The target is a pyruvate flavodoxin/ferredoxin oxidoreductase pyrimidine binding domain-containing protein.

Target sequence: MTDMKKEEQKVVAIDGNEAVVHVAYRVSEVCSIYPITPSSSMAESADVWAAAGATNIWGQVPDVIEMQSEGGAAGTAHGALQTGALTTTFTSSQGLMLMLPNMYKIAGELTATVFHVAARSLAAQALSIFGDHQDVMAARTTGYAMLSSASVQEAHDMALISHAATLRARVPFIHFFDGFRTSHEVNKIKLLTDGRSAQ

Starting binder: DDDFFDWFEGFGDDEEFKKFAELLEELLEAIRNGDDIEDIIELLVKIIELARDPRRFFIVFSRDGFYFYEEDRNGNVFQFFARRR

Predicted structure:
Amino acid sequence: MTDMKKEEQKVVAIDGNEAVVHVAYRVSEVCSIYPITPSSSMAESADVWAAAGATNIWGQVPDVIEMQSEGGAAGTAHGALQTGALTTTFTSSQGLMLMLPNMYKIAGELTATVFHVAARSLAAQALSIFGDHQDVMAARTTGYAMLSSASVQEAHDMALISHAATLRARVPFIHFFDGFRTSHEVNKIKLLTDGRSAQ
Amino acid sequence: DDDFFDWFEGFGDDEEFKKFAELLEELLEAIRNGDDIEDIIELLVKIIELARDPRRFFIVFSRDGFYFYEEDRNGNVFQFFARRR
């Protein structure tokens, strides 16, 4: 009974990267990674948790596959998706541009996945998406749906929403969030727990 | 200053666009208010299912607004956005 109360009232001080990877690791079977700034802390957390034997909501330790480049990580993600594995990857805005060729293939196959993209400034990215025809043009030709989060709690919630929506809609998602934020905010975040939050 | 609907009244009276805009507003309100995550997921999926073709739509949601783009099979482009600030 104590555990149920702790789960409902668990308050953590985490940044956006950790809020996202907390979800993405727990819902995925494969994490294809290339650890570079600013997304590298997500990749490092996933790697640490897998080495420690932390299981996802499926009762498995996710296969965290480290590649030597963003293109390699996207290619590995594409291959894992073709086997039917629940797959995610973490990258930066710059890294995302290097993944575009694989993203066209993934979207053309109507494959459910989420690419979590840590950005230096979410406001600047939103302006670029809304007003920069080149960025919007590239994003719309891939066929990915996009969600953008503006706070640590939103990043945590949108990570879950994107993973659930991609499966139900059979459309790949990009989740943009501010991964540079080091948080000393005290947030009441209901972290996902196995079995109950997945429903 | 929070009249998110000004943009969809400018799009005219197309019945399907009205349904789409209502779902979009409902979704943005749910996100803004921190509503139940299950309700947010259901709304998002309904919006995506109303899109003509996943390869032909592009949508971005944030607390500052949203952007929608759709291209039909004839190459006609429909786009609109709303911004809270």

Every structure and binding outcome here is a computed prediction, and none comes from an experiment.

## Round 1: position 60

Q: How does V to G at binder position 60 change binding?

A: Predicted binding stays about the same, and the starting design is kept. Neither version settles reliably on the target, so no contacts can be compared.

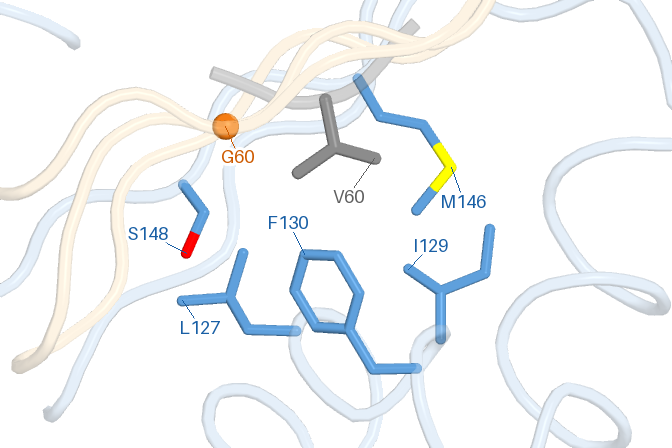
V to G at position 60 near target M146 and S148, with the old side chain gray, the new one orange and target residues blue. Here and below, any dashes link polar atoms that lie close in one sampled model; a bond that most other predictions lack is treated as absent in the text.

## Round 2: positions 40, 45 and 69

Q: Would I to F at position 40, V to L at 45 and Y to N at 69 hurt the binder's grip?

A: Yes, binding is predicted to weaken, so they are dropped. The binder's placement remains uncertain, leaving the cause unexplained.

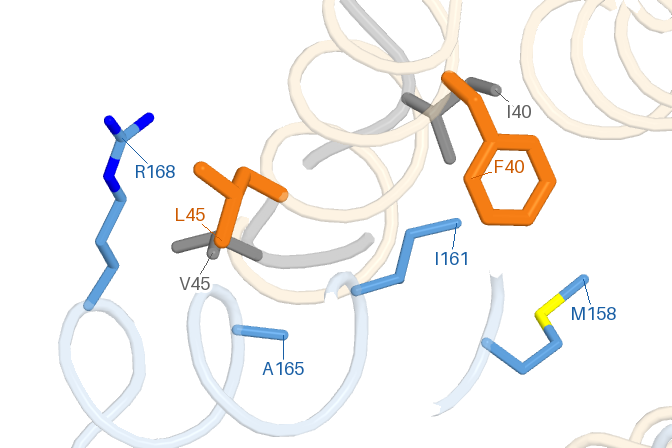
I to F at position 40 and V to L at 45, with target I161, A165 and R168.

## Round 3: positions 31, 56 and 58

Q: Do I to E at position 31, R to F at 56 and F to Y at 58 strengthen the binder's hold?

A: Yes, modelled binding improves, and all three carry forward. A credible pose now appears. On the binder's first strand, F56 rests against target R140 and T141, and Y58 against target M146. Removing a positive charge beside R140 may help, although binder E31, in the first helix, lies near the like charge of target E154. No single mutation can take the credit.

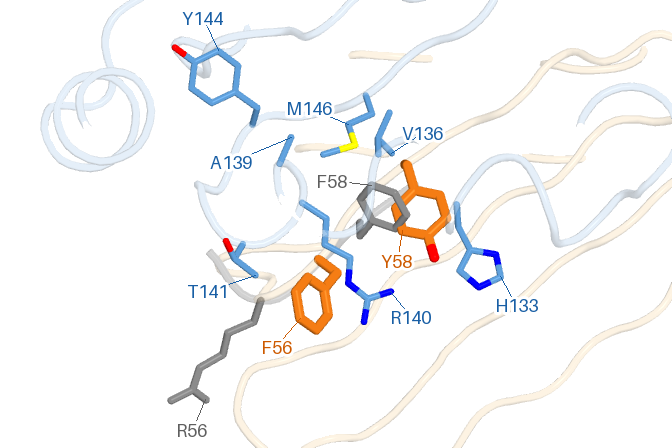
R to F at position 56 and F to Y at 58, with target R140, T141 and M146.

## Round 4: position 41

Q: How would I to T at position 41 change the interaction?

A: It is predicted to strengthen it, and T41 is kept. In the binder's second helix, I41 touches target I161, A164 and R168, whereas T41 sits against A164 and A165. The smaller side chain may let the two helices fit more closely.

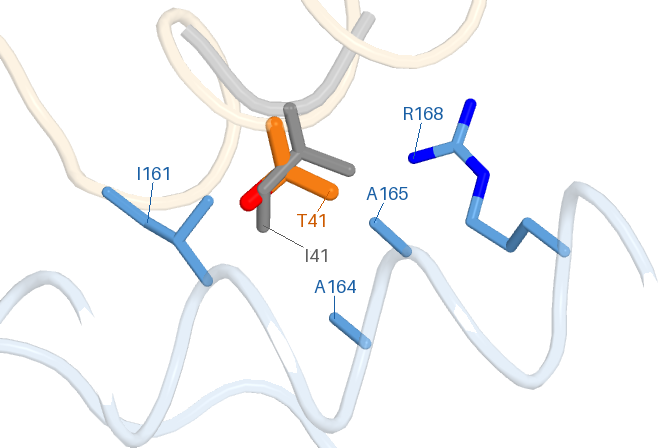
I to T at position 41, with target I161, A164, A165 and R168.

## Round 5: positions 26, 42 and 60

Q: Briefly, what do E to Q at position 26, E to D at 42 and V to G at 60 do to binding?

A: They boost predicted binding and join the best design so far. Binder E42 only grazes target R168, but the shorter D42 forms a salt bridge with it. Position 26 has no lasting contact either way. G60 gives up a faint contact with target F176, while binder Y58 leaves R140, gains packing against F176 and S148, and hydrogen-bonds to S148. Glycine may make room for the tyrosine, though its effect is not isolated.

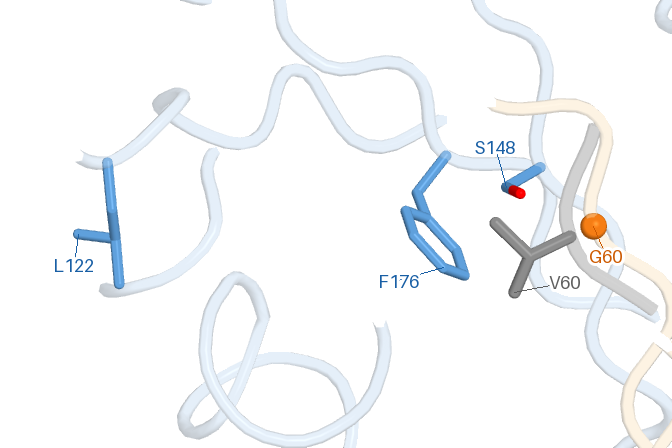
V to G at position 60, with target L122, S148 and F176.

## Round 6: positions 56, 58 and 84

Q: Would F to K at position 56, Y to F at 58 and R to E at 84 loosen the grip?

A: Yes, predicted binding falls sharply, and they are discarded. The binder shifts. K56 loses the packing on target R140 and T141, F58 lacks the hydroxyl to bond with target S148, and E84 loses the loop's salt bridge to target E154. Both new charges match those of their former partners, which could add repulsion.

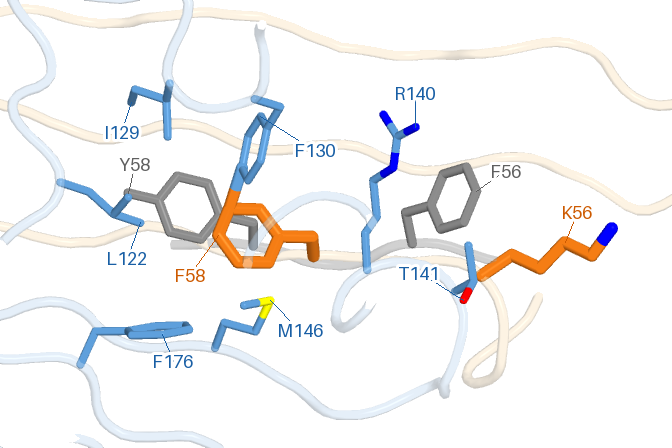
F to K at position 56 and Y to F at 58, with target F130, R140 and M146.

## Round 7: positions 42, 44 and 45

Q: Do D to E at position 42, L to Q at 44 and V to W at 45 tighten the hold?

A: No, modelled binding gets much weaker, and none is kept. Beforehand, binder D42 pairs with target R168, L44 touches A165 and F173, and V45 touches A165 and R168. Afterwards, no dependable pose remains. Polar glutamine and bulky tryptophan plausibly fit this close, largely nonpolar surface poorly.

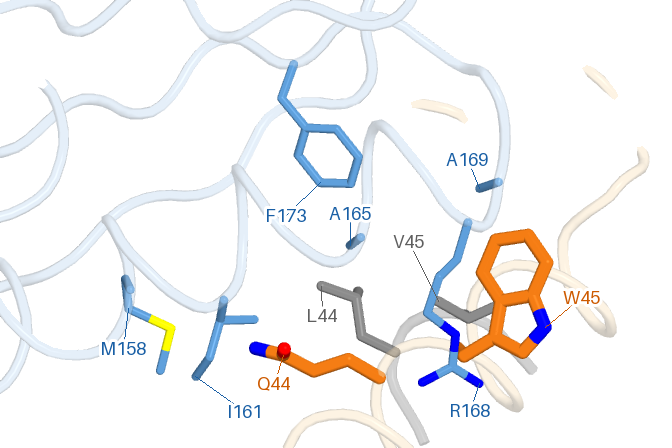
L to Q at position 44 and V to W at 45, overlaid on the earlier pose with target A165, R168 and F173.

## Round 8: position 56

Q: How would F to V at position 56 affect the interaction?

A: It should strengthen it, by prediction, and V56 carries forward. Valine keeps the contact with target R140 but loses T141. That does not explain the gain, though it suggests a ring is not essential here.

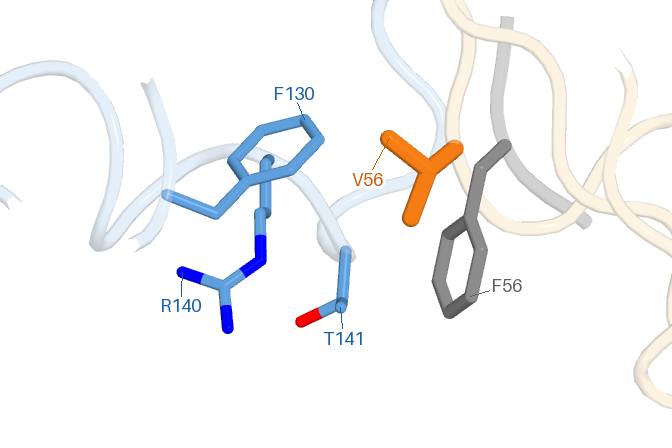
F to V at position 56, with target F130, R140 and T141.

## Round 9: position 8

Q: In short, how does F to R at position 8 change binding?

A: It leaves computed binding about as is and is not adopted. This binder loop position makes no consistent target contact with either side chain.

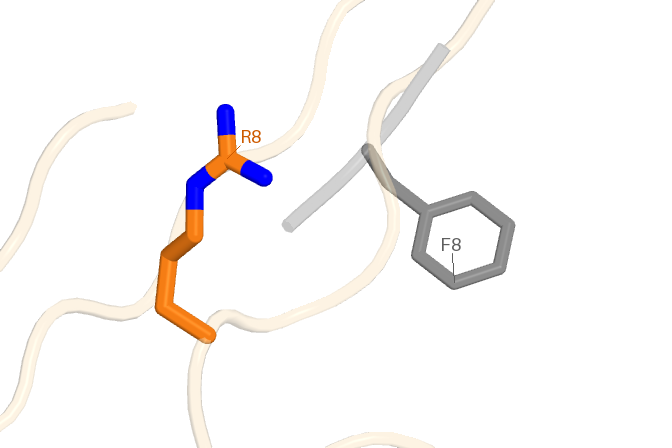
F to R at position 8, with the old binder overlaid on the new pose and no target residue close enough to draw.

## Round 10: positions 38, 48 and 62

Q: Would E to D at position 38, I to L at 48 and S to A at 62 hurt the grip?

A: No, predicted binding holds steady, and the best design so far stands. Binder E38 lies near the like charge of target D3, while D38 brushes R168. L48 keeps target F173 but loses A169, and position 62 skims target A150 either way. These small changes may be harmless or may cancel out.

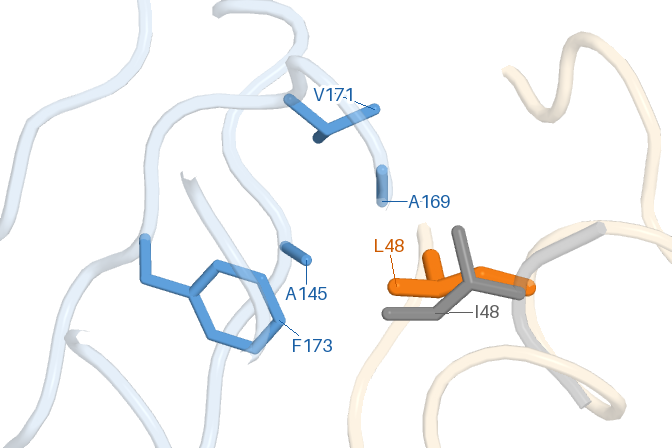
I to L at position 48, with target A169 and F173.

## Round 11: position 61

Q: Does F to I at position 61 strengthen the hold?

A: No, predicted binding gets weaker, so F61 stays. Binder F61 lies against target L147 and M158, and its backbone hydrogen-bonds with S148 and A150. Isoleucine retains only M158 and S148. The broad ring seems to support this strand pairing better than a smaller, branched side chain.

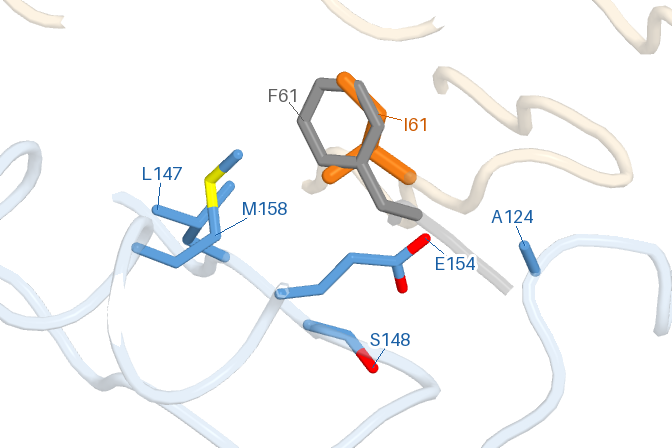
F to I at position 61, with target L147, S148 and M158.

## Round 12: positions 55, 61 and 69

Q: How would R to V at position 55, F to I at 61 and Y to E at 69 change the interaction?

A: They are predicted to weaken it greatly and are set aside. Position 55 only grazes target R140 and T141 either way, and I61 again loses target L147. On the binder's second strand, E69 trades packing on target F130 for a salt bridge with R140. Elsewhere, binder Y58 loses F176 and binder R84 loses E154. One new charge pair apparently cannot cover these losses.

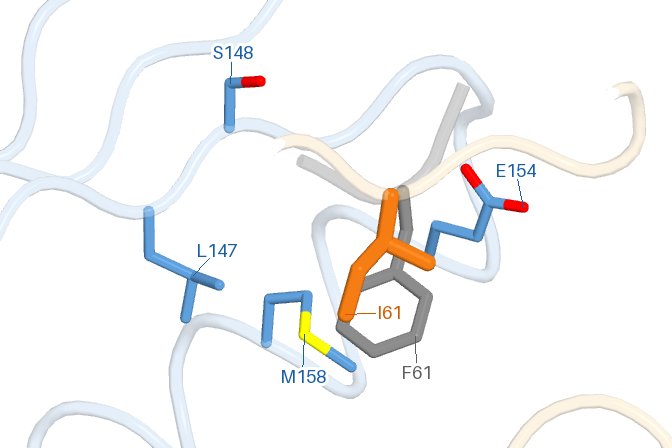
F to I at position 61, with target L147, S148, E154 and M158.

## Round 13: positions 45, 55 and 59

Q: Briefly, how do V to I at position 45, R to Y at 55 and I to H at 59 affect binding?

A: They erode modelled binding severely and are dropped. Binder I45 adds target A169, Y55 settles against T141, and H59 keeps the backbone bonds to M146 and S148. However, binder L44 moves from A165 to L147, and F61 from L147 to E154. Polar histidine may sit poorly against target L147, but the contacts identify no clear cause.

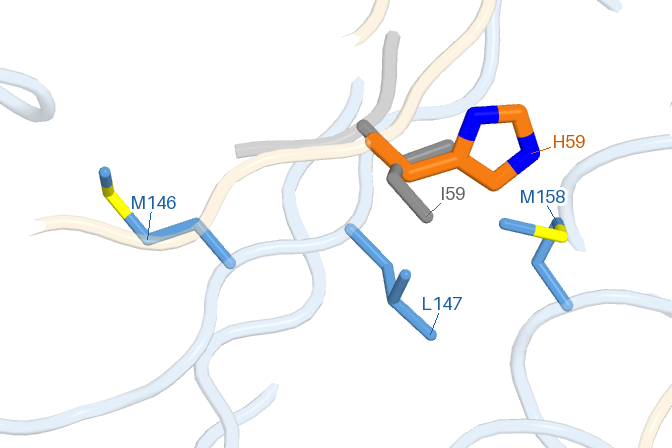
I to H at position 59, with target M146, L147 and M158.

## Round 14: position 37

Q: Would I to L at position 37 hurt the grip?

A: No, predicted binding is essentially unchanged, and I37 stays. Both side chains reach from the binder's second helix to target D157, L160, I161 and L192, so this patch appears to accept either shape.

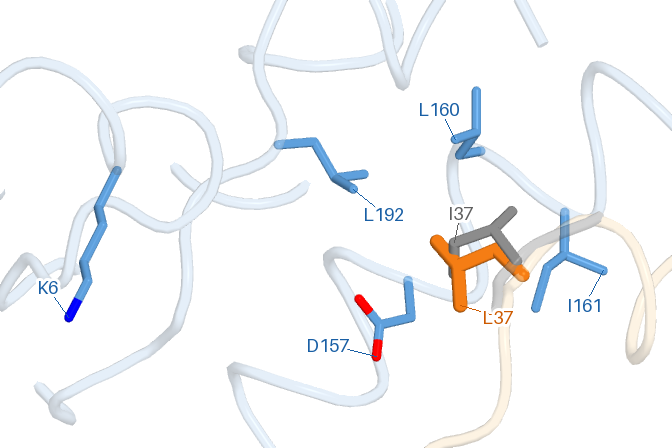
I to L at position 37, with target D157, L160, I161 and L192.

## Round 15: positions 27, 48 and 56

Q: Do L to F at position 27, I to L at 48 and V to F at 56 strengthen the hold?

A: Yes, computed binding strengthens, and all three carry forward. Binder L27 has no regular partner, but F27 reaches target M158. L48 keeps target F173 while losing A169, and F56 stays on R140. Binder I59 and F61 leave target L147, with F61 now against E154. The new contact between ring and methionine is a plausible contributor, especially as valine alone did better at 56, but it is not tested separately.

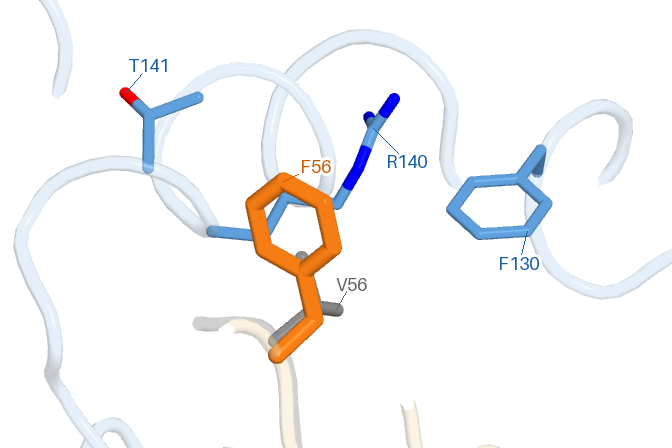
V to F at position 56, with target F130, R140 and T141.

## Round 16: position 61

Q: How would F to I at position 61 change the interaction in this design?

A: It is predicted to weaken it greatly, so F61 remains. Isoleucine preserves the hydrogen bonds with target S148 but packs against M158 instead of E154. Binder E31 also comes near the like charge of E154. Backbone pairing alone seems unable to replace the ring.

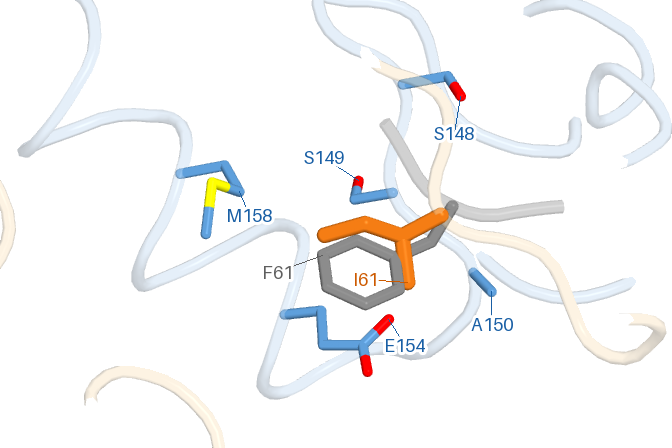
F to I at position 61, with target S148, E154 and M158.

## Round 17: positions 8, 36 and 61

Q: What do F to R at position 8, D to S at 36 and F to I at 61 do to binding?

A: They sharply reduce predicted binding and are not kept. Binder loop positions 8 and 36 make no lasting contact before or after. I61 holds its bonds to target S148 but loses the packing on E154. Its effect alone in round 16 makes it the likely cause.

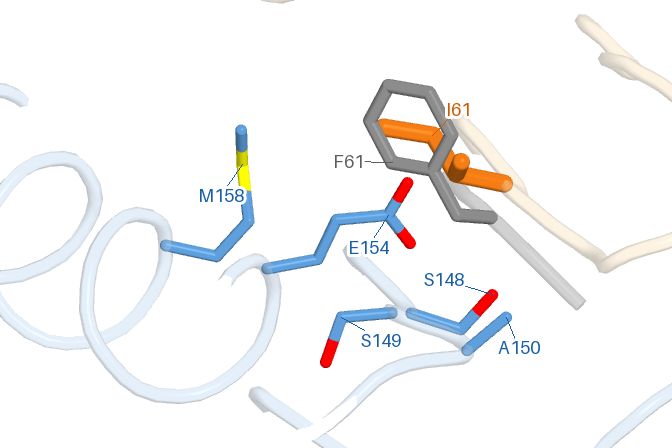
F to I at position 61, with target S148, A150 and E154.

## Round 18: positions 37, 38 and 61

Q: Would I to V at position 37, E to D at 38 and F to V at 61 hurt the grip?

A: Yes, modelled binding drops steeply, and they are discarded. Binder V37 keeps target L160 but loses D157, I161 and L192, while position 38 stays marginal. V61 still touches target E154 and adds a backbone bond with A150, but binder R84 loses its salt bridge. Shrinking two nonpolar side chains probably leaves the interface underfilled.

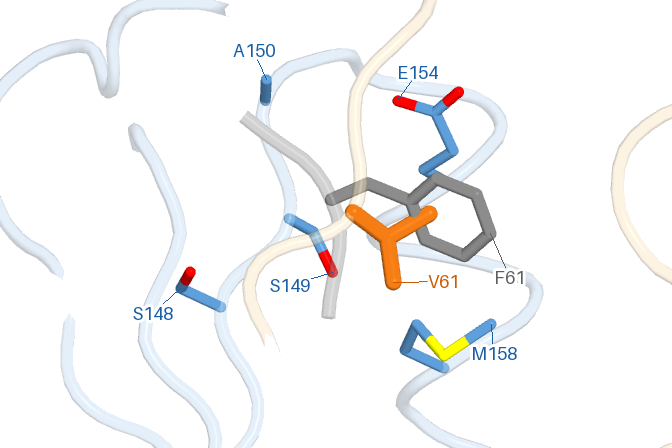
F to V at position 61, with target S148, A150 and E154.

## The overall best design

The round 15 design is the best, with a confidently modelled interface and far stronger predicted binding than the start.

Final binder: DDDFFDWFEGFGDDEEFKKFAELLEQFLEAERNGDDIEDITDLLVKILELARDPRFFYIGFSRDGFYFYEEDRNGNVFQFFARRR

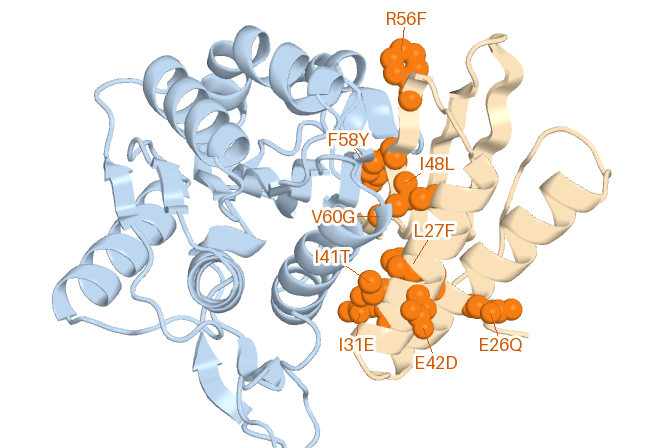
The final complex, with the target pale blue, the binder pale orange and side chains that differ from the start as orange spheres.

## What this target wants

The predictions favor a binder strand that pairs with target M146 and S148 through the backbones of positions 57, 59 and 61. F61 has the clearest support, since every variant replacing it fares worse. Y58, with G60 nearby, offers a ring for target I129, M137, M146 and F176 and a hydroxyl for S148. Position 56 suits a nonpolar side chain, V or F, against target R140.

Along the target's helix, the predictions favor I or L at binder position 37, a small T41 against A164 and A165, and nonpolar L44, V45 and I or L at 48 around A165, R168 and F173. Supported only within groups of mutations are F27 against target M158 and two salt bridges, binder D42 to target R168 and binder R84 to target E154.

The predictions argue against I or V at binder position 61. With less certainty, because these come in combinations, they also disfavor K56, E84, polar residues at 44 or 59, extra bulk at 45, a shorter side chain at 37 and loss of the ring at 69.